User: How can a nanobody grip a site that mixes exposed leucines, charged helix residues and a strand with backbone groups to hydrogen-bond? The target is an Lrp/AsnC family transcriptional regulator from Alphaproteobacteria.

Target: MDNLDRKLLSALRHNARAALSDLAQELGVTRATVRNRIDRLEQAGEILGYSVVMKGDTATEPVRGLMMIGIEGRGTERIMRQLKGLNTVRSVYSTNGRWDVIAEIGTDSLEAFDEALTQIRRFDGVSTSETSLLLSAKK

Starting nanobody: QVQLQESGGGLVQPGGSLRLSCAASGSISSINLVGWYRQAPGKQREPVAISSSGGATAYAEPVKGRFTISRDNAQNKVYLQMNSLKPEDTAVYYCWLDGYARGPDSWGQGTQVTVSS

Structure prediction before any mutation:
Amino acid sequence: MDNLDRKLLSALRHNARAALSDLAQELGVTRATVRNRIDRLEQAGEILGYSVVMKGDTATEPVRGLMMIGIEGRGTERIMRQLKGLNTVRSVYSTNGRWDVIAEIGTDSLEAFDEALTQIRRFDGVSTSETSLLLSAKK
Amino acid sequence: QVQLQESGGGLVQPGGSLRLSCAASGSISSINLVGWYRQAPGKQREPVAISSSGGATAYAEPVKGRFTISRDNAQNKVYLQMNSLKPEDTAVYYCWLDGYARGPDSWGQGTQVTVSS
Repeated sequence: MDNLDRKLLSALRHNARAALSDLAQELGVTRATVRNRIDRLEQAGEILGYSVVMKGDTATEPVRGLMMIGIEGRGTERIMRQLKGLNTVRSVYSTNGRWDVIAEIGTDSLEAFDEALTQIRRFDGVSTSETSLLLSAKK
Repeated sequence: QVQLQESGGGLVQPGGSLRLSCAASGSISSINLVGWYRQAPGKQREPVAISSSGGATAYAEPVKGRFTISRDNAQNKVYLQMNSLKPEDTAVYYCWLDGYARGPDSWGQGTQVTVSS
């Protein structure tokens, strides 16, 4: 990935609907060059896709938490897959030290948050857990 | 295992206030989540309010703006201030401490709150 590619990616990050002619003028190259570079970046997997950010997408869930999970035995990868399958789990991380997995949980209500914690604690191999609420949920 | 004792329940008229207190038999300073649940007759126990050790709180929708959870780690107490009480708040209220090892959470015996004219 060269400097032109980085400038192109930066421009698309700010406006993925920018016209090829505008990108070409900004970058000092031809429209054909911009098109070919975008195609190459997509084919190489440097651009994974595009999405629409809607007004509702900027809202965070009202109840958010980090769940630290201790796992007994060899179940870490299986439990991580189970966690990733839950629509209440935004992110899953493996870690080292006292805890084995950290999951970020976000829900629309306290009731749904409680249900998510209960469900996760029932996964086979989850032996301990500790959960913190995230302060950024001030909506 | 920490034992919990609730107090402060009772009979109150609609619009009234009550302050629930939960005394813990041991330190709560190392327990990250503490809270209050309630169970009305014929219904499942539901969460009302929780507080983390970092000061974050979350509330059930029917009680937002009316109830306030607080904790006093120095005295090992958890509180629930209940204002603008409604008949639908009638329930047994339970103090709760989240577990951090495999095993059951800590629960109190409950205190009755009855909101009736």

Model: It has to cover hydrophobic surface while giving polar groups partners to replace the water they lose. All structures and outcomes here come from computation, with nothing measured. Numbering is sequential along each chain. Each trial mutates the parent sequence, the best so far, which is replaced only when a variant scores above it.

User: What do binder mutations Ser52 to Arg and Gly55 to Asn do?

Model: They are predicted to diminish binding sharply. In CDR2, Ser52 rests against target Leu133 and Gly55 grazes target Leu135. The variant has no reliable placement; crowding beside these leucines is one possible cause.

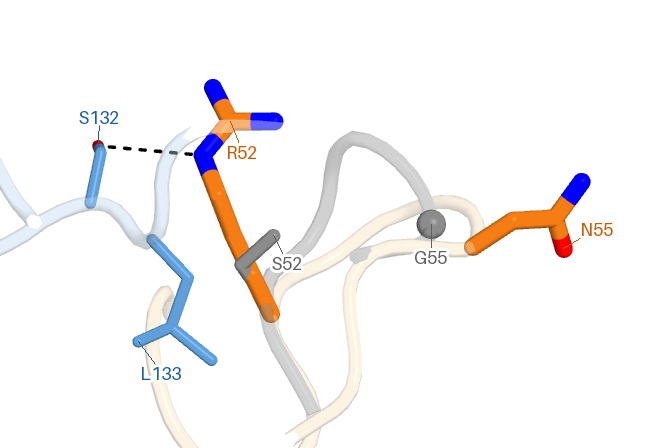
Ser52 to Arg and Gly55 to Asn near target Ser132 and Leu133, with old side chains gray, new ones orange and target residues blue. Dashes in these pictures mark polar contacts in a single prediction; some don't hold up in repeat predictions, and the text doesn't count them.

User: And Pro104 to Leu?

Model: Predicted binding is improved, and Leu104 is carried forward. Neither side chain at this CDR3 position keeps contact with the target, but binder Tyr100 gains a backbone-to-backbone hydrogen bond with target Ser129. Removing proline's constraint may let the loop settle against the strand.

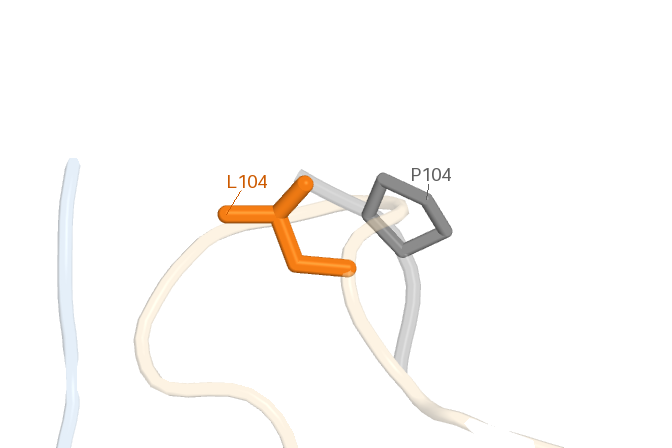
Pro104 to Leu, with no target residue close enough to draw.

User: Leu33 to Thr with Asp105 to Glu?

Model: Predicted binding is essentially unchanged, so neither is kept. In CDR1, position 33 trades packing against target Thr131 for a hydrogen bond to its backbone, while Glu105 forms a salt bridge with target Arg121. Binder Ser52 and Asp98 gain hydrogen bonds, but Tyr100 loses its own, so gains and losses may cancel.

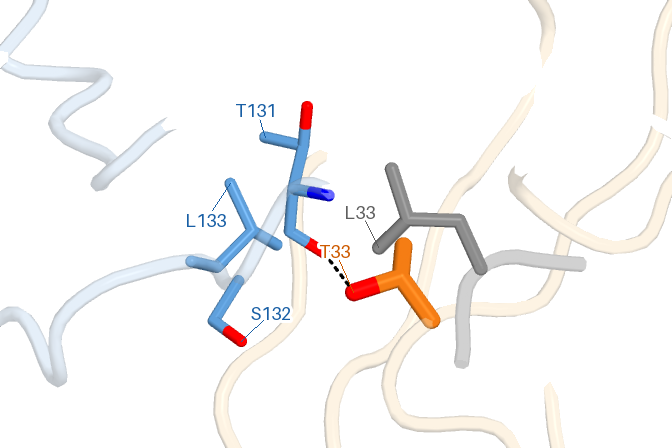
Leu33 to Thr beside target Thr131, Ser132 and Leu133.

User: What about Leu33 to Gly and Tyr100 to Lys?

Model: The pair scores far below the parent sequence, and no dependable complex emerges. Leu33 had covered target Thr131 and Tyr100 had lain against target Glu130, so losing either surface could be responsible.

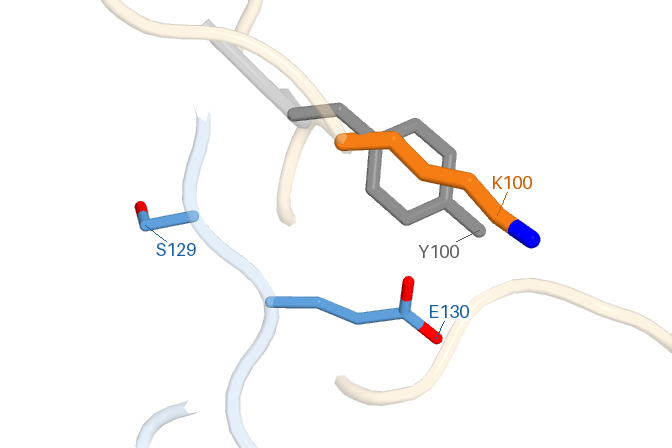
Tyr100 to Lys near target Ser129 and Glu130.

User: Asn32 to Gly alone?

Model: Predicted binding is reduced. This CDR1 asparagine touches target Glu130 and hydrogen-bonds to target Ser132 and the Thr131 backbone. Glycine only skims the strand, so the missing bonds probably matter here.

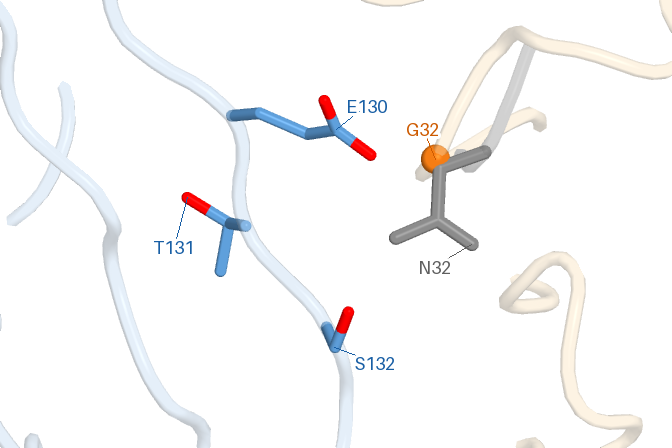
Asn32 to Gly beside target Glu130, Thr131 and Ser132.

User: How do Ser52 to Asp and Asp98 to Glu fare?

Model: Together they are predicted to boost binding, and both join the parent sequence. Position 52 goes from touching target Leu133 to hydrogen-bonding with its backbone. In CDR3, position 98 exchanges a salt bridge with target Arg121 for hydrogen bonds to the side chain and backbone of target Thr131, plausibly through glutamate's longer reach. Arg121 instead bonds to the backbones of binder Gly99 and Ala101. Neither mutation can take sole credit.

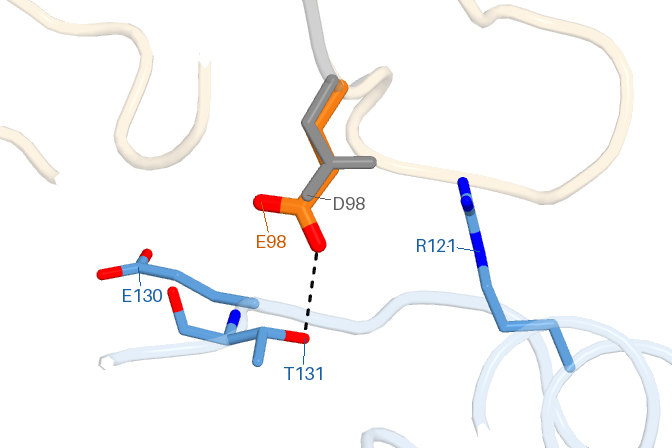
Asp98 to Glu among target Arg121, Glu130 and Thr131.

User: Asn32 to Phe plus Thr57 to Ser?

Model: This scores below the parent sequence. Phenylalanine still meets target Glu130 but cannot make asparagine's hydrogen bonds, and binder Leu33 loses contact with target Leu133. Position 57 stays peripheral, which suggests, without proving, that the ring is at fault.

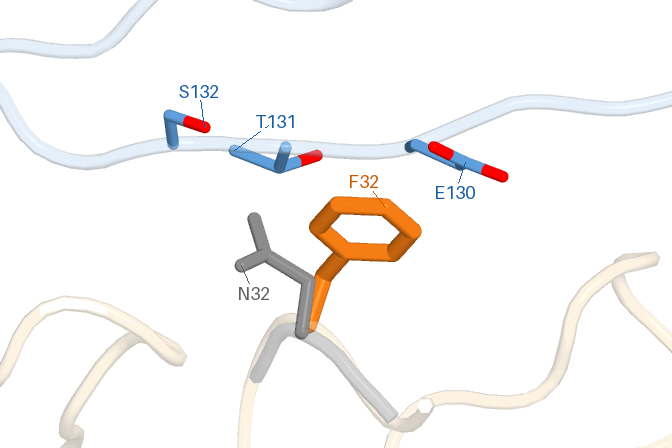
Asn32 to Phe near target Glu130, Thr131 and Ser132.

User: Asn32 to Gly with Asp105 to Gln?

Model: Predicted binding is improved, and both are kept. Gly32 gives up the strand hydrogen bonds, Gln105 drops a salt bridge that Asp105 has by now formed with target Arg121, and binder residues 99 to 101 lose their backbone bonds to the target. In return, binder Glu98 pairs with Arg121 and Asp52 nestles against target Ser132.

Removing a competing acid may free the arginine for Glu98. Since Gly32 alone is unfavorable in an earlier parent sequence, its effect may depend on context, or Gln105 may outweigh it.

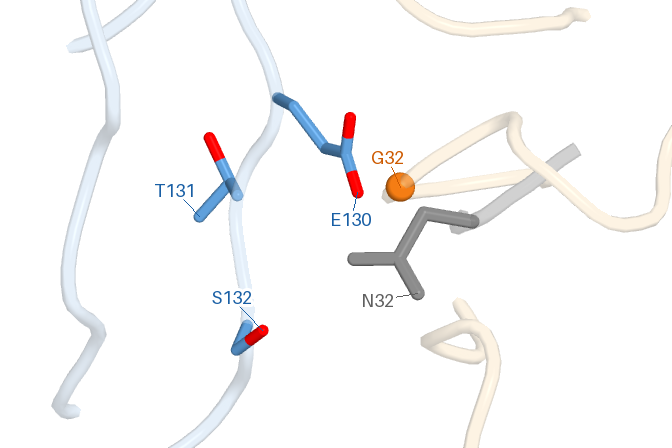
Asn32 to Gly alongside target Glu130, Thr131 and Ser132.

User: What happens with Ala58 to Gly and Glu98 to Asp?

Model: Predicted binding is greatly reduced, with no credible bound arrangement. Glu98 spans target Arg121, Ser129 and Thr131, which a shorter acid may fail to do. Ala58 only brushes target Val63, Leu110 and Leu133, though glycine could loosen CDR2.

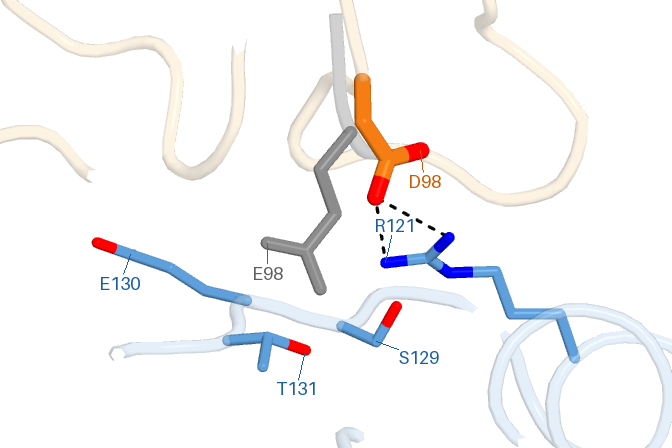
Glu98 to Asp with target Arg121, Ser129, Glu130 and Thr131.

User: Tyr59 to Arg and Gly99 to Ala?

Model: The variant scores below the parent sequence. Position 59 still grazes target Leu110, while the faint contacts of position 99 shift from target Thr128 and Ser129 to Arg121 and Ser129. These small changes do not explain the result.

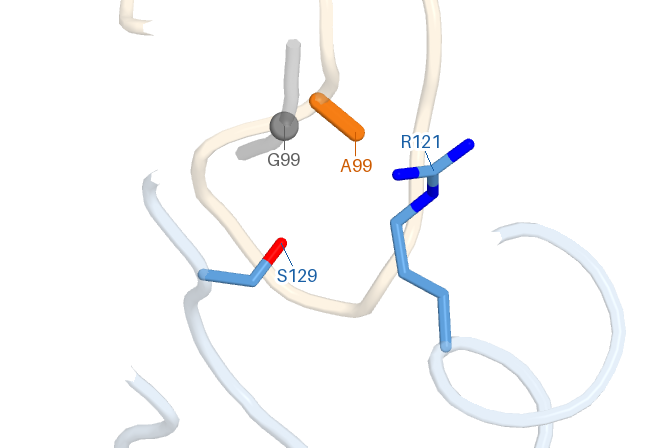
Gly99 to Ala near target Arg121 and Ser129.

User: Ile50 to Met together with Glu98 to Gln?

Model: They are predicted to diminish binding substantially. In CDR2, Ile50 fits against target Leu110, Phe113 and Leu133, whereas methionine retains only Leu110. Neutral Gln98 touches target Arg121 but loses the salt bridge and strand hydrogen bonds. Either loss could outweigh the backbone bond that binder Gly99 regains with Arg121.

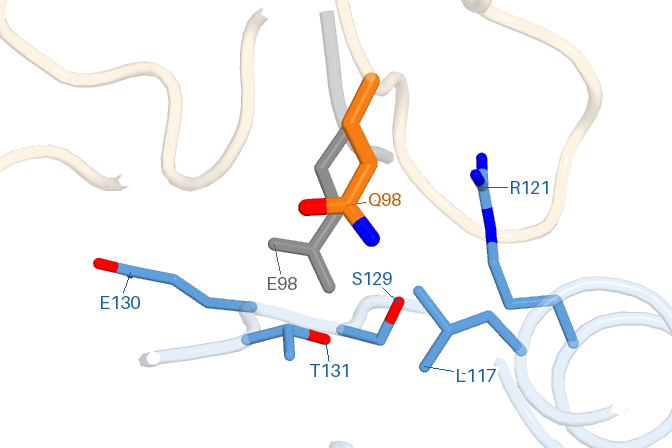
Glu98 to Gln amid target Leu117, Arg121, Ser129 and Thr131.

User: How about Leu33 to Met and Tyr59 to Leu?

Model: This trial scores far below the parent sequence. Met33 keeps target Thr131 but loses Leu133, and binder Glu98 packs less against target Arg121. Position 59 remains marginal beside target Leu110. Branched leucine may fit position 33 better, although Tyr59 could also support the nanobody's fold.

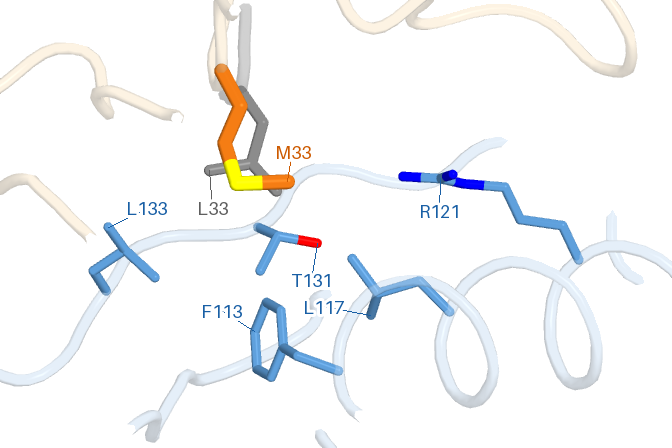
Leu33 to Met among target Phe113, Leu117, Thr131 and Leu133.

User: Ala58 to Tyr with Trp96 to Tyr?

Model: Predicted binding is sharply reduced, and the nanobody's placement becomes uncertain. Ala58 borders the target's hydrophobic patch, and Trp96 in CDR3 scarcely reaches target Arg121. A ring at 58 may not fit, or Trp96 may brace its loop.

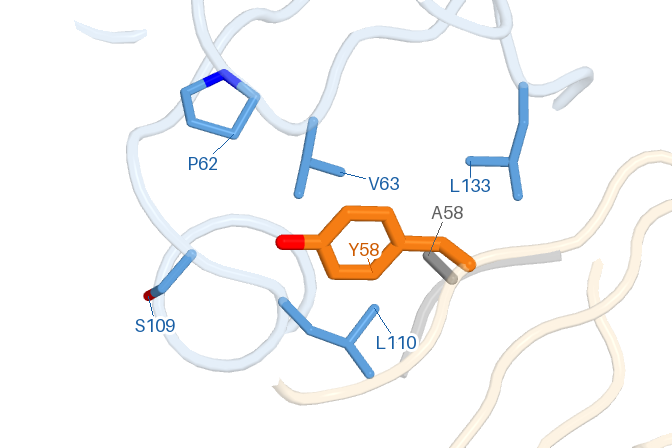
Ala58 to Tyr near target Val63, Leu110 and Leu133.

User: Glu98 to Met and Gly99 to Ala?

Model: These score far below the parent sequence, without a trustworthy complex. Methionine cannot reproduce glutamate's salt bridge to target Arg121 or its strand hydrogen bonds, a likely cost. Ala99, replacing a glycine that skims the strand, may contribute too.

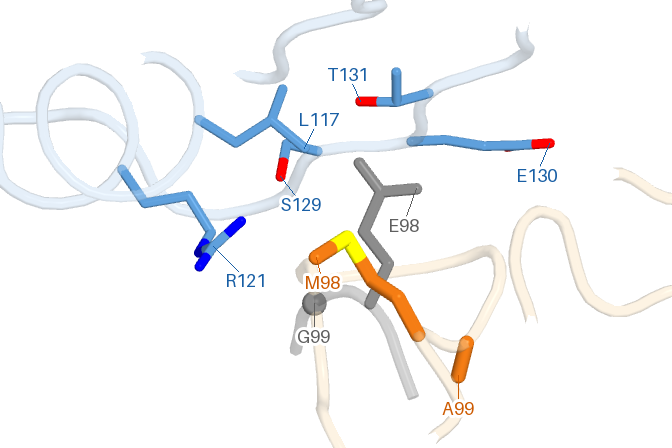
Glu98 to Met and Gly99 to Ala beside target Arg121, Ser129 and Thr131.

User: What of Gly99 to Tyr and Arg102 to Leu?

Model: The pair is predicted to diminish binding severely, leaving no well-defined pose. Leucine cannot keep the salt bridge between binder Arg102 and target Glu72, and tyrosine may crowd the space by target Thr128 and Ser129.

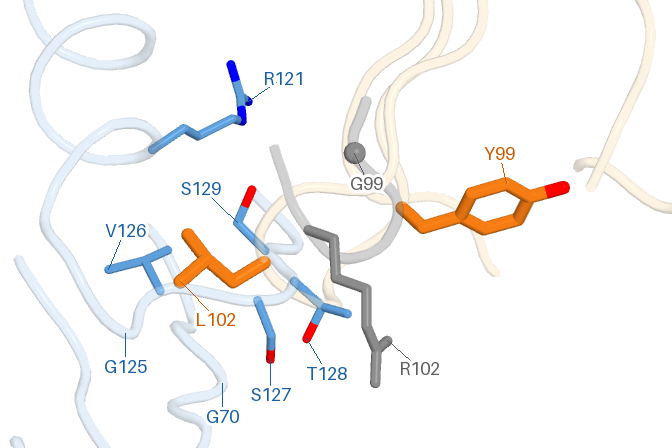
Arg102 to Leu and Gly99 to Tyr, overlaid on the parent sequence's pose, near target Arg121, Ser127, Thr128 and Ser129.

User: Ser30 to Gly plus Gly32 to Phe?

Model: Predicted binding is much reduced. Position 30 loses a faint touch on target Glu130, while binder Phe32 and Tyr100 now press against it. The contacts do not readily explain so large a drop, though shielding a carboxylate from water with rings could be costly.

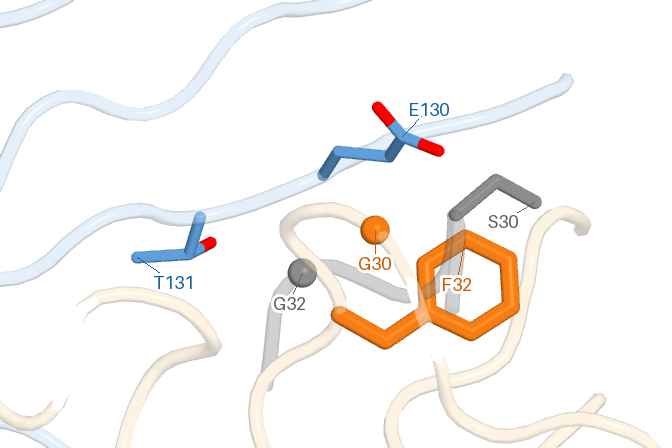
Gly32 to Phe and Ser30 to Gly near target Glu130 and Thr131.

User: Leu33 to Thr and Ile50 to Thr?

Model: This combination scores far below the parent sequence and has no convincing docked position. Both original side chains cover target Leu133, and smaller, polar threonines probably cover it poorly. Thr33 is tolerated in an earlier pairing, which casts suspicion on Thr50 or the combined loss.

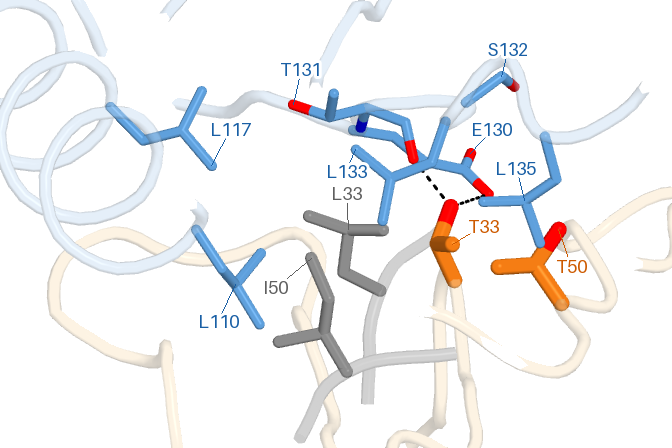
Leu33 to Thr and Ile50 to Thr facing target Leu110, Leu117, Thr131 and Leu133.

User: Which design is best overall?

Model: The one carrying Gly32, Asp52, Glu98, Leu104 and Gln105. It scores far above the start, with moderate confidence in its predicted interface.

Final nanobody: QVQLQESGGGLVQPGGSLRLSCAASGSISSIGLVGWYRQAPGKQREPVAISDSGGATAYAEPVKGRFTISRDNAQNKVYLQMNSLKPEDTAVYYCWLEGYARGLQSWGQGTQVTVSS

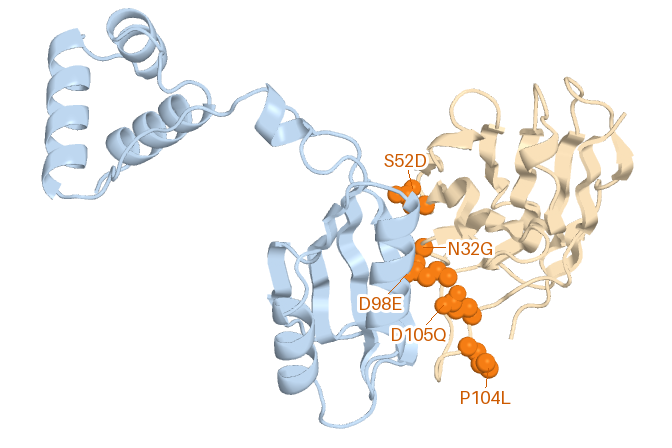
The final complex, with the target pale blue, the binder pale orange and mutated side chains as orange spheres.

User: What does this target want from a binder?

Model: The predictions favor branched hydrophobic side chains, Leu33 and Ile50, over the target's Leu110, Phe113 and Leu133 patch, with binder Asp52 bonding to the Leu133 backbone. They also favor a long acid, Glu98, linking target Arg121 to Ser129 and Thr131, and leucine over proline at binder position 104.

Binder Arg102 pairs with target Glu72. Binder Tyr37 and Pro47 meet the target helix around Asp114, and Ala56 covers target Leu135, though no trial tests those three.

The predictions disfavor shortening or neutralizing Glu98, phenylalanine at 32, arginine at 52, added bulk at 58 or 99, and thinning the hydrophobic contact. Most of this evidence comes from paired mutations, so the individual preferences remain inferences.